Shaping a minibinder against a Clostridium nucleotidyltransferase family protein

A phenylalanine stands at the middle of this binding site, its aromatic ring set in a helix with acidic residues nearby. It belongs to the target, a nucleotidyltransferase family protein from Clostridium, and the sequence shown may be just one domain. The binder is a helical miniprotein of 64 residues. All structures and binding outcomes here are a model's predictions, not measurements.

Target sequence: MNLKFEDLYYIADKLNANDIRWVIGSSVLLYFHGIVDKPNDIDIIIDEKDIVRAKKIFDEIGIEENKENMEPFLTEYFYTYIVKNTYVDVMCNFALRHDYGIYRFILDEEAIVENKKVNDSVLPLSSLEDWYVLYQLMPGRESKIKMIEDYLKENGVESFGLLQRALKQELPVKVVESIKLIYDVKE

Starting binder: MTREEFIRRIITQMYRAVVRRRKRRGSLPERFRRSIERGIRDLMEDPALSPEDRRRLEEILRML

Computed backbone of the complex, before any changes:
Amino acid sequence: MNLKFEDLYYIADKLNANDIRWVIGSSVLLYFHGIVDKPNDIDIIIDEKDIVRAKKIFDEIGIEENKENMEPFLTEYFYTYIVKNTYVDVMCNFALRHDYGIYRFILDEEAIVENKKVNDSVLPLSSLEDWYVLYQLMPGRESKIKMIEDYLKENGVESFGLLQRALKQELPVKVVESIKLIYDVKE
Amino acid sequence: MTREEFIRRIITQMYRAVVRRRKRRGSLPERFRRSIERGIRDLMEDPALSPEDRRRLEEILRML
């Protein structure tokens, strides 16, 4: 089922009007880079300082669905909502377990790499570099990993600081090697 | 590849990215500038950074 973009704009307008720090990731992020054509749902990450207020907003505009935290997700706050006609995963302190430790997505000013304007709405986007790392720690994301890798090899890395920050955390050797490969971009 | 070689490749890609963005617009977006600065800060603390590669990072900083 395809995402209804008017639902995304509605959510963004509500969050922005309440000064929530948040960022869009996953398939919607890939869509705005032309990597996927048909995002299915919305994945967002909320700053910890705002998660309580954000939950109240989502309780007012949507219906919470039951969801169990599944391996490898160790995300501290993970809620699923239906807002109008669209599924929204709302995360805070996003984290993933792997064989060598726990990897954490850090939401700060640097992690929001673009405030994309669509009509009258502002959509804060995370980085492809962060999601390149995150997807490799999730099962069943091989196609998306390859597509992001190809994109970064063709267009070059832009979020150098974010990749260096990622490399400071414990990562599987295969993920570290994949990061080295995206720096092997020819002219 | 060695860590020193990996660092050198990162520096080369940083330089190219800065030059490309300046050529296109004449100035650097603030978020891009901050990303490069943070990446350089991290590399400056790496014990595998050669003196030559340190000078290359300093040159990139002056371009920001």

That phenylalanine is F160. Residues numbered above 100 below are the target's, and the rest are the binder's. In the starting design, Q13, M14 and A17 from the binder's first helix meet F160, as does I36 from its second. Each step mutates the running best and is compared with it.

What comes of M to V at position 14, in the first helix? The mutation is predicted to weaken binding greatly. M14 rests against F160, whereas the valine variant cannot be placed on the target with confidence. Methionine is long and flexible enough to mold itself to a ring. Valine is shorter and less comfortable in a helix, so it plausibly fills this space poorly. The starting design remains the running best.

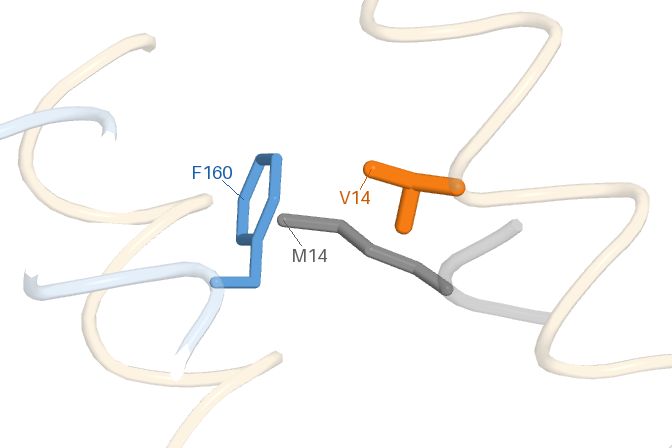
M to V at position 14 beside target F160, with the old side chain gray, the new one orange and the target's residues blue. The close-ups each come from a single predicted structure, whose polar contacts are dashed; the description keeps to bonds found in a majority of the models.

How does R to Y at position 9, in the same helix, fare? It is predicted to be deleterious and is dropped. R9 lies against the target's D184 and forms a salt bridge with it. The variant has no reliable pose to inspect, but tyrosine has no positive charge to offer an aspartate, which may explain the loss.

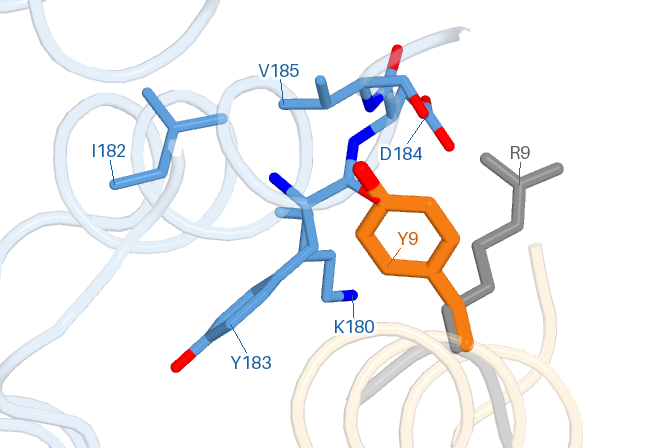
R to Y at position 9, laid onto the earlier design's pose, near target K180, Y183, D184 and V185.

What about P to A at position 29, in the connecting loop, with S to N at position 35, in the second helix? Together they are predicted to be neutral, and neither is kept. Position 29 makes no lasting contact with either side chain. S35 hydrogen bonds to the backbone of E158, F160 and G161, while N35 leans on S159 instead. The exchange may be an even one, or the two mutations may offset each other.

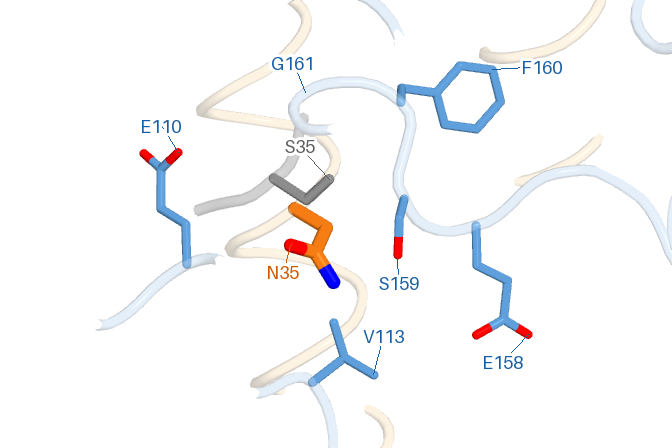
S to N at position 35, with target E110, V113 and E158 through G161.

Does I to L at position 36, in the second helix, change anything? It is predicted to strengthen binding, and L36 enters the running best. Both side chains touch F160, but with leucine the backbone of G39 also gains a hydrogen bond to Q164. Leucine branches farther from the backbone and suits a helix better, so it may let this helix settle more comfortably over the ring.

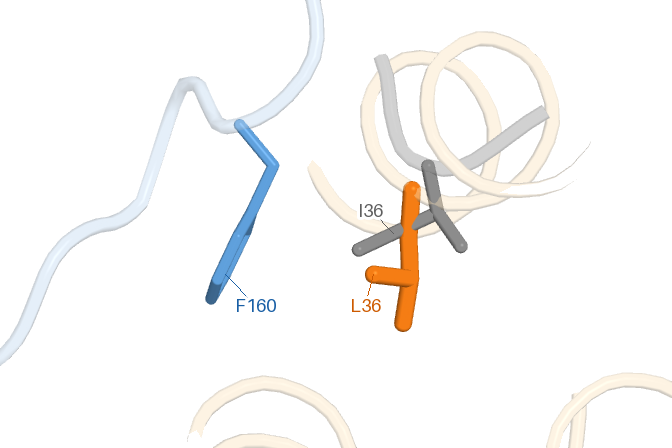
I to L at position 36, with target F160.

What follows from M to I at position 1, the binder's N terminus? Predicted binding is essentially unchanged, and methionine stays. M1 only grazes K180, and I1 has no consistent contact. A chain end at the rim of the interface probably has little to gain or lose.

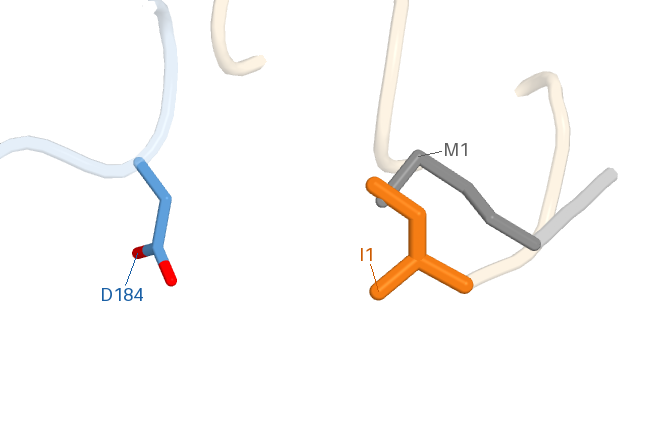
M to I at position 1, with target D184.

How is L to F at position 36 received? It is expected to hurt badly, so leucine is retained. L36 sits on F160, while the phenylalanine variant yields no trustworthy arrangement. Two aromatic rings can pair well, but they need room. With isoleucine workable and leucine preferred, the likely reading is that this space suits a medium aliphatic side chain and is too tight for a ring.

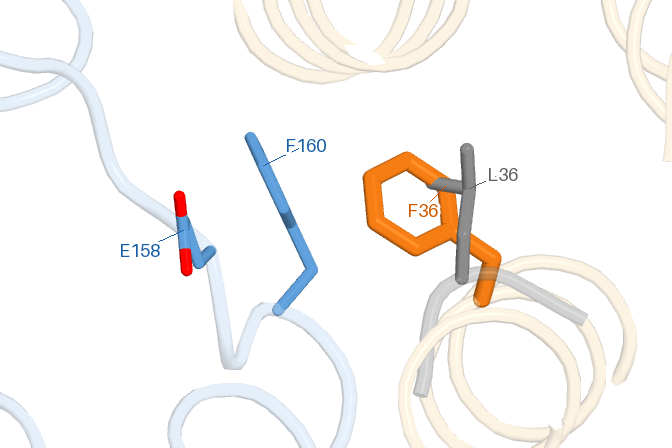
L to F at position 36, with target E158 and F160.

What happens with A to R at position 17 and L to Y at position 43, one in each helix? The pair is predicted to be strongly deleterious and is discarded. Beforehand, A17 touches F160 and L43 touches Q164. Afterward, the binder's placement is uncertain. Both mutations put larger, more polar groups where nonpolar ones meet the target, so crowding is plausible, but the blame cannot be divided.

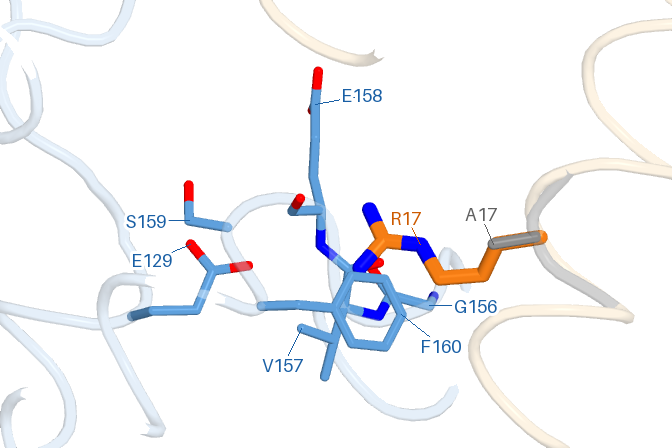
A to R at position 17, laid onto the earlier design's pose, with target E129 and G156 through F160.

What is the effect of F to Y at position 6, early in the first helix? Binding is predicted to weaken sharply, and F6 stays. Its ring nestles among L167, K180 and Y183, whereas the tyrosine variant has no dependable pose. The only addition is a hydroxyl, which suggests a snug, largely nonpolar niche without the room or the hydrogen-bonding partner that group needs.

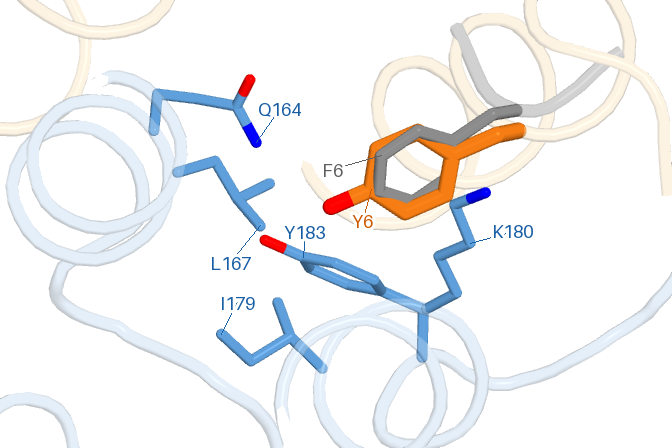
F to Y at position 6, with target Q164, L167, I179, K180 and Y183.

Where does R to Y at position 9 lead when joined by Q to H at position 13, a turn along the helix? The combination is expected to hurt greatly and is not kept. In the running best, R9 pairs with D184, and Q13 lies against F160 and Y183 while hydrogen bonding to the backbone of V185. The variant cannot be positioned reliably. The tyrosine mutation alone had a milder effect, so histidine probably adds harm, perhaps because its rigid ring cannot reproduce glutamine's reach.

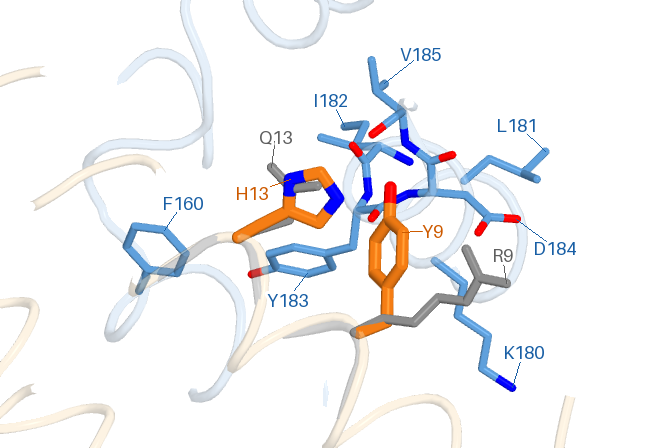
Q to H at position 13 and R to Y at position 9, laid onto the earlier design's pose, with target F160 and K180 through V185.

And Q to E at position 13 with M to H at position 14? A large loss of binding is predicted, leaving the running best as it is. Both original residues touch F160, and the variant's pose is too uncertain to read. Glutamate cannot donate the hydrogen bond that Q13 gives to V185, and it brings negative charge near D184. Histidine replaces a pliable nonpolar chain with a polar ring. Either could be responsible.

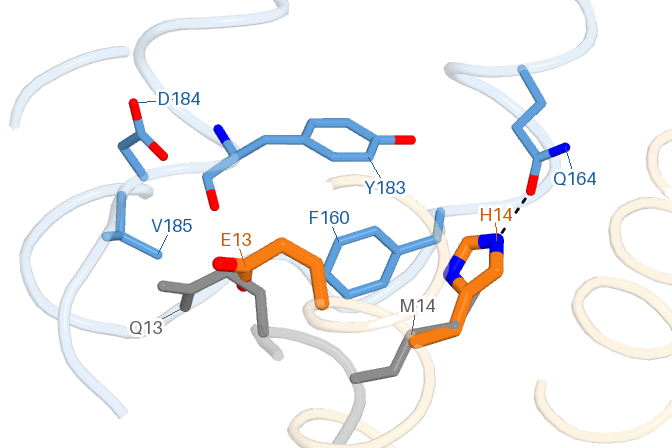
Q to E at position 13 and M to H at position 14, with target F160, Q164, Y183, D184 and V185.

What does R to V at position 9 do? It is predicted to weaken binding, so arginine stays. As with tyrosine, no convincing pose emerges. A large aromatic and a small aliphatic replacement now give similar results, which points to what both lack, the long, positively charged side chain that pairs with D184.

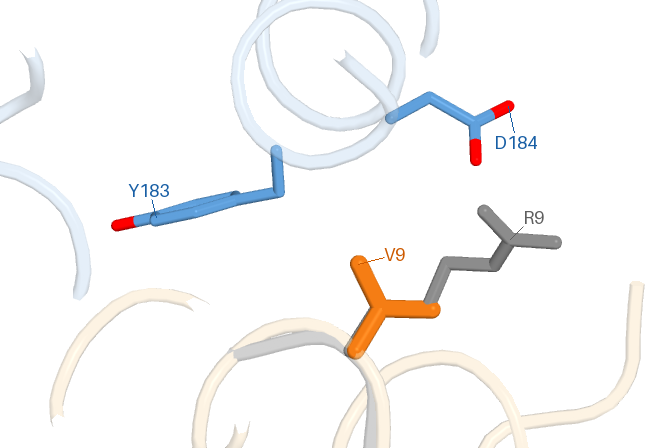
R to V at position 9, laid onto the earlier design's pose, with target Y183 and D184.

How do R to E at position 25, ending the first helix, and S to N at position 35 fare together? They are predicted to be highly beneficial, and both join the running best. Position 25 has no persistent target contact before or after. S35 by now only brushes the stretch from E158 to G161, whereas N35 rests on S159 and hydrogen bonds to the backbone of G161. Elsewhere, I10 reaches F160, and salt bridges form from R24 to E158 and from R31 to E109.

Asparagine may restore a grip that serine has lost in the L36 design, and E25 may ease repulsion in an arginine-rich part of the binder. Neither is tested alone, and N35 was part of a neutral pair earlier, so the credit is shared.

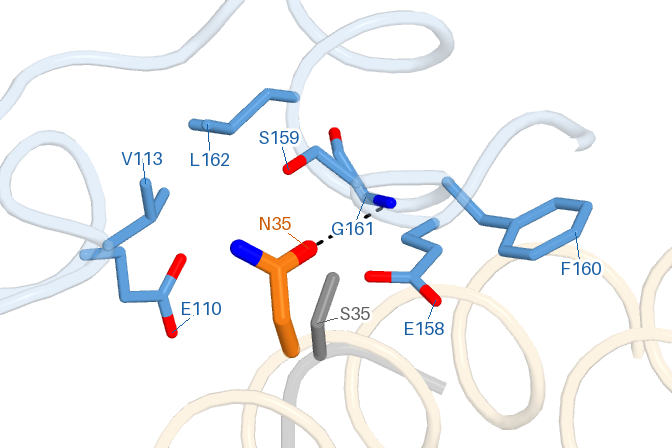
S to N at position 35, with target E110, V113 and E158 through L162.

What results from A to E at position 17 with D to E at position 42, in the second helix? The pair is predicted to weaken binding severely and is set aside. E17 still touches F160 and also reaches G156. E42 keeps the salt bridge to K168 but lacks the hydrogen bond that D42 makes to Q164. Contacts shift elsewhere too: F32 meets F160 and R31 pairs with E158, while I10 leaves F160, R24 loses E158, and R31 loses its bond to the backbone of E109. Both longer, charged replacements for A17 accompany large losses, hinting at a tight nonpolar spot, though each comes with a second mutation.

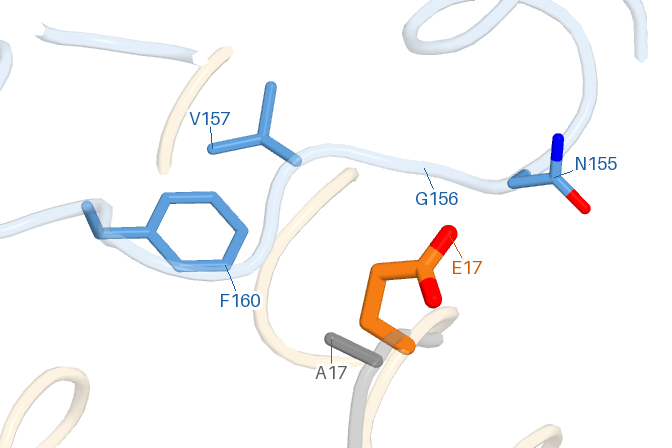
A to E at position 17, with target N155, G156, V157 and F160.

Does G to A at position 39, in the second helix, matter? It is expected to help, and A39 is carried forward. The backbone hydrogen bond to Q164 persists, and the new methyl group touches F160. Meanwhile, N35 moves from S159 and G161 to E110, and R38 no longer packs against E110. Alanine probably fills a small gap beside the ring while steadying the helix.

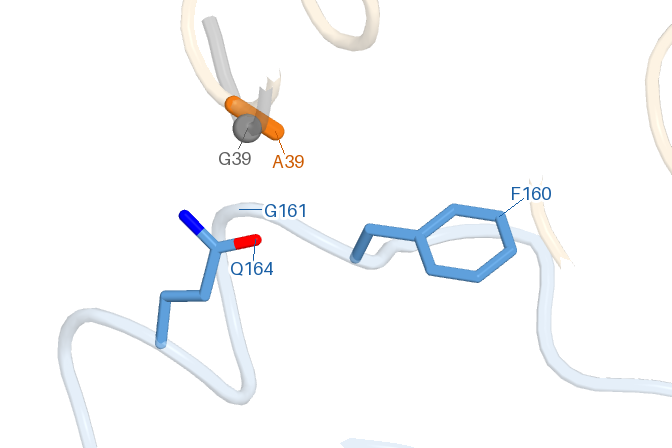
G to A at position 39, with target F160, G161 and Q164.

What about R to L at position 24, late in the first helix? The mutation is predicted to be neutral and is not adopted. R24 forms a salt bridge with E158, while L24 makes no regular contact. Exposed salt bridges often contribute little because water competes for both charges, and nearby R21 may serve E158 well enough.

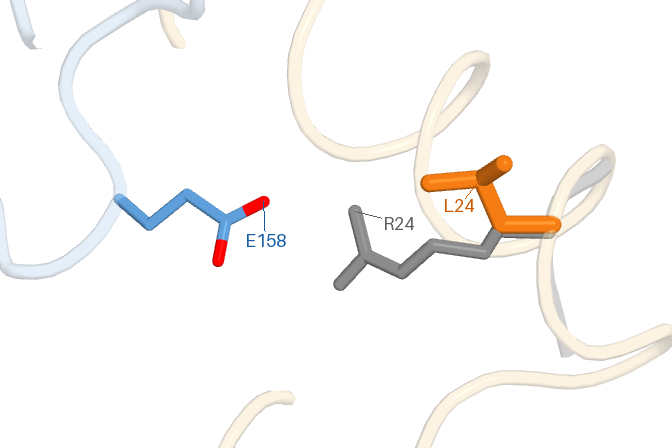
R to L at position 24, with target E158.

How does R to K at position 16, midway along that helix, turn out? No appreciable change in binding is predicted, and R16 remains. Lysine keeps the charge but does not hold arginine's salt bridge to E187. That pairing, with the target's last residue, appears to be dispensable.

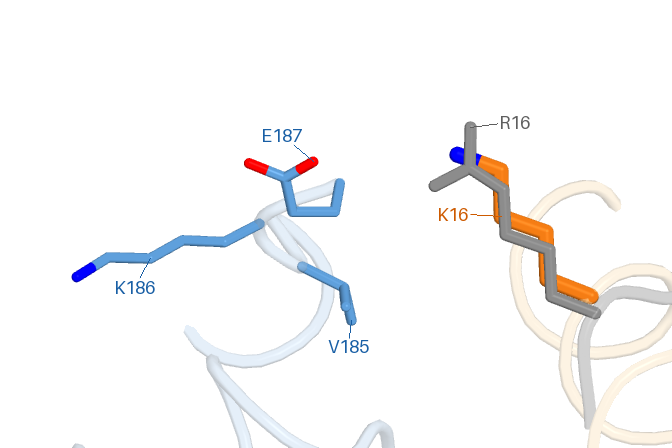
R to K at position 16, with target V185, K186 and E187.

What comes of A to I at position 39? It is predicted to be strongly deleterious, so alanine is kept. I39 touches G161 as well as F160, but the backbone hydrogen bond to Q164 disappears. D42 loses its bonds to Q164 and K168, and F32 comes away from E158. Glycine is tolerated here and alanine is preferred, so the gap seems to hold about one methyl group, with isoleucine wedging the helix away.

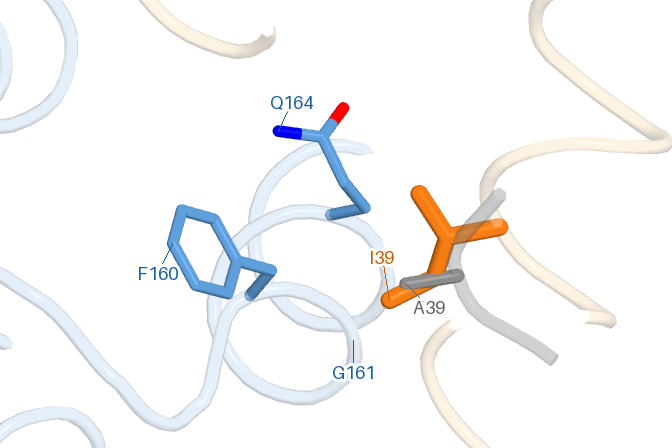
A to I at position 39, with target F160, G161 and Q164.

The best design overall carries R to E at position 25, S to N at position 35, I to L at position 36 and G to A at position 39. It is predicted to bind far more strongly than the starting design, and its interface is modelled with confidence.

Final binder: MTREEFIRRIITQMYRAVVRRRKREGSLPERFRRNLERAIRDLMEDPALSPEDRRRLEEILRML

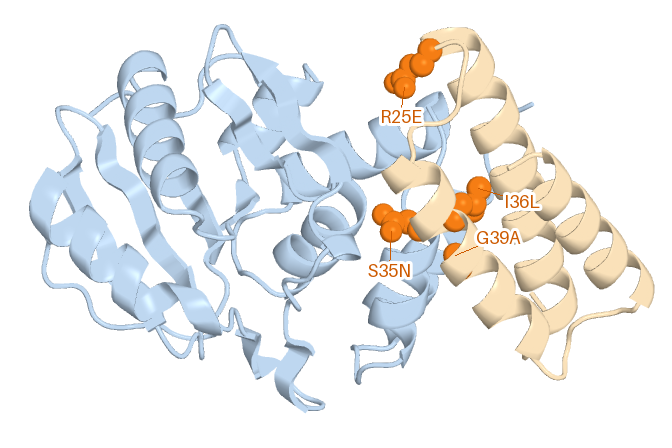
The whole final complex, with the target pale blue, the binder pale orange and the side chains that differ from the start as orange spheres.

Against this target, the predictions favor a close, mostly nonpolar fit around F160, with flexible methionine at position 14, leucine at 36 and alanine at 39. They also favor phenylalanine at 6, among L167, K180 and Y183, and arginine at 9, opposite D184. Paired mutations give more tentative support to glutamine at 13, alanine at 17, aspartate at 42 and leucine at 43, and to E25 with N35. Position 1 and the individual salt bridges from 16 and 24 look more forgiving. The predictions argue against a short branched side chain at 14, a ring at 36, bulk at 39, a hydroxyl on the ring at 6, loss of the charge at 9 and, less certainly, long charged side chains at 17.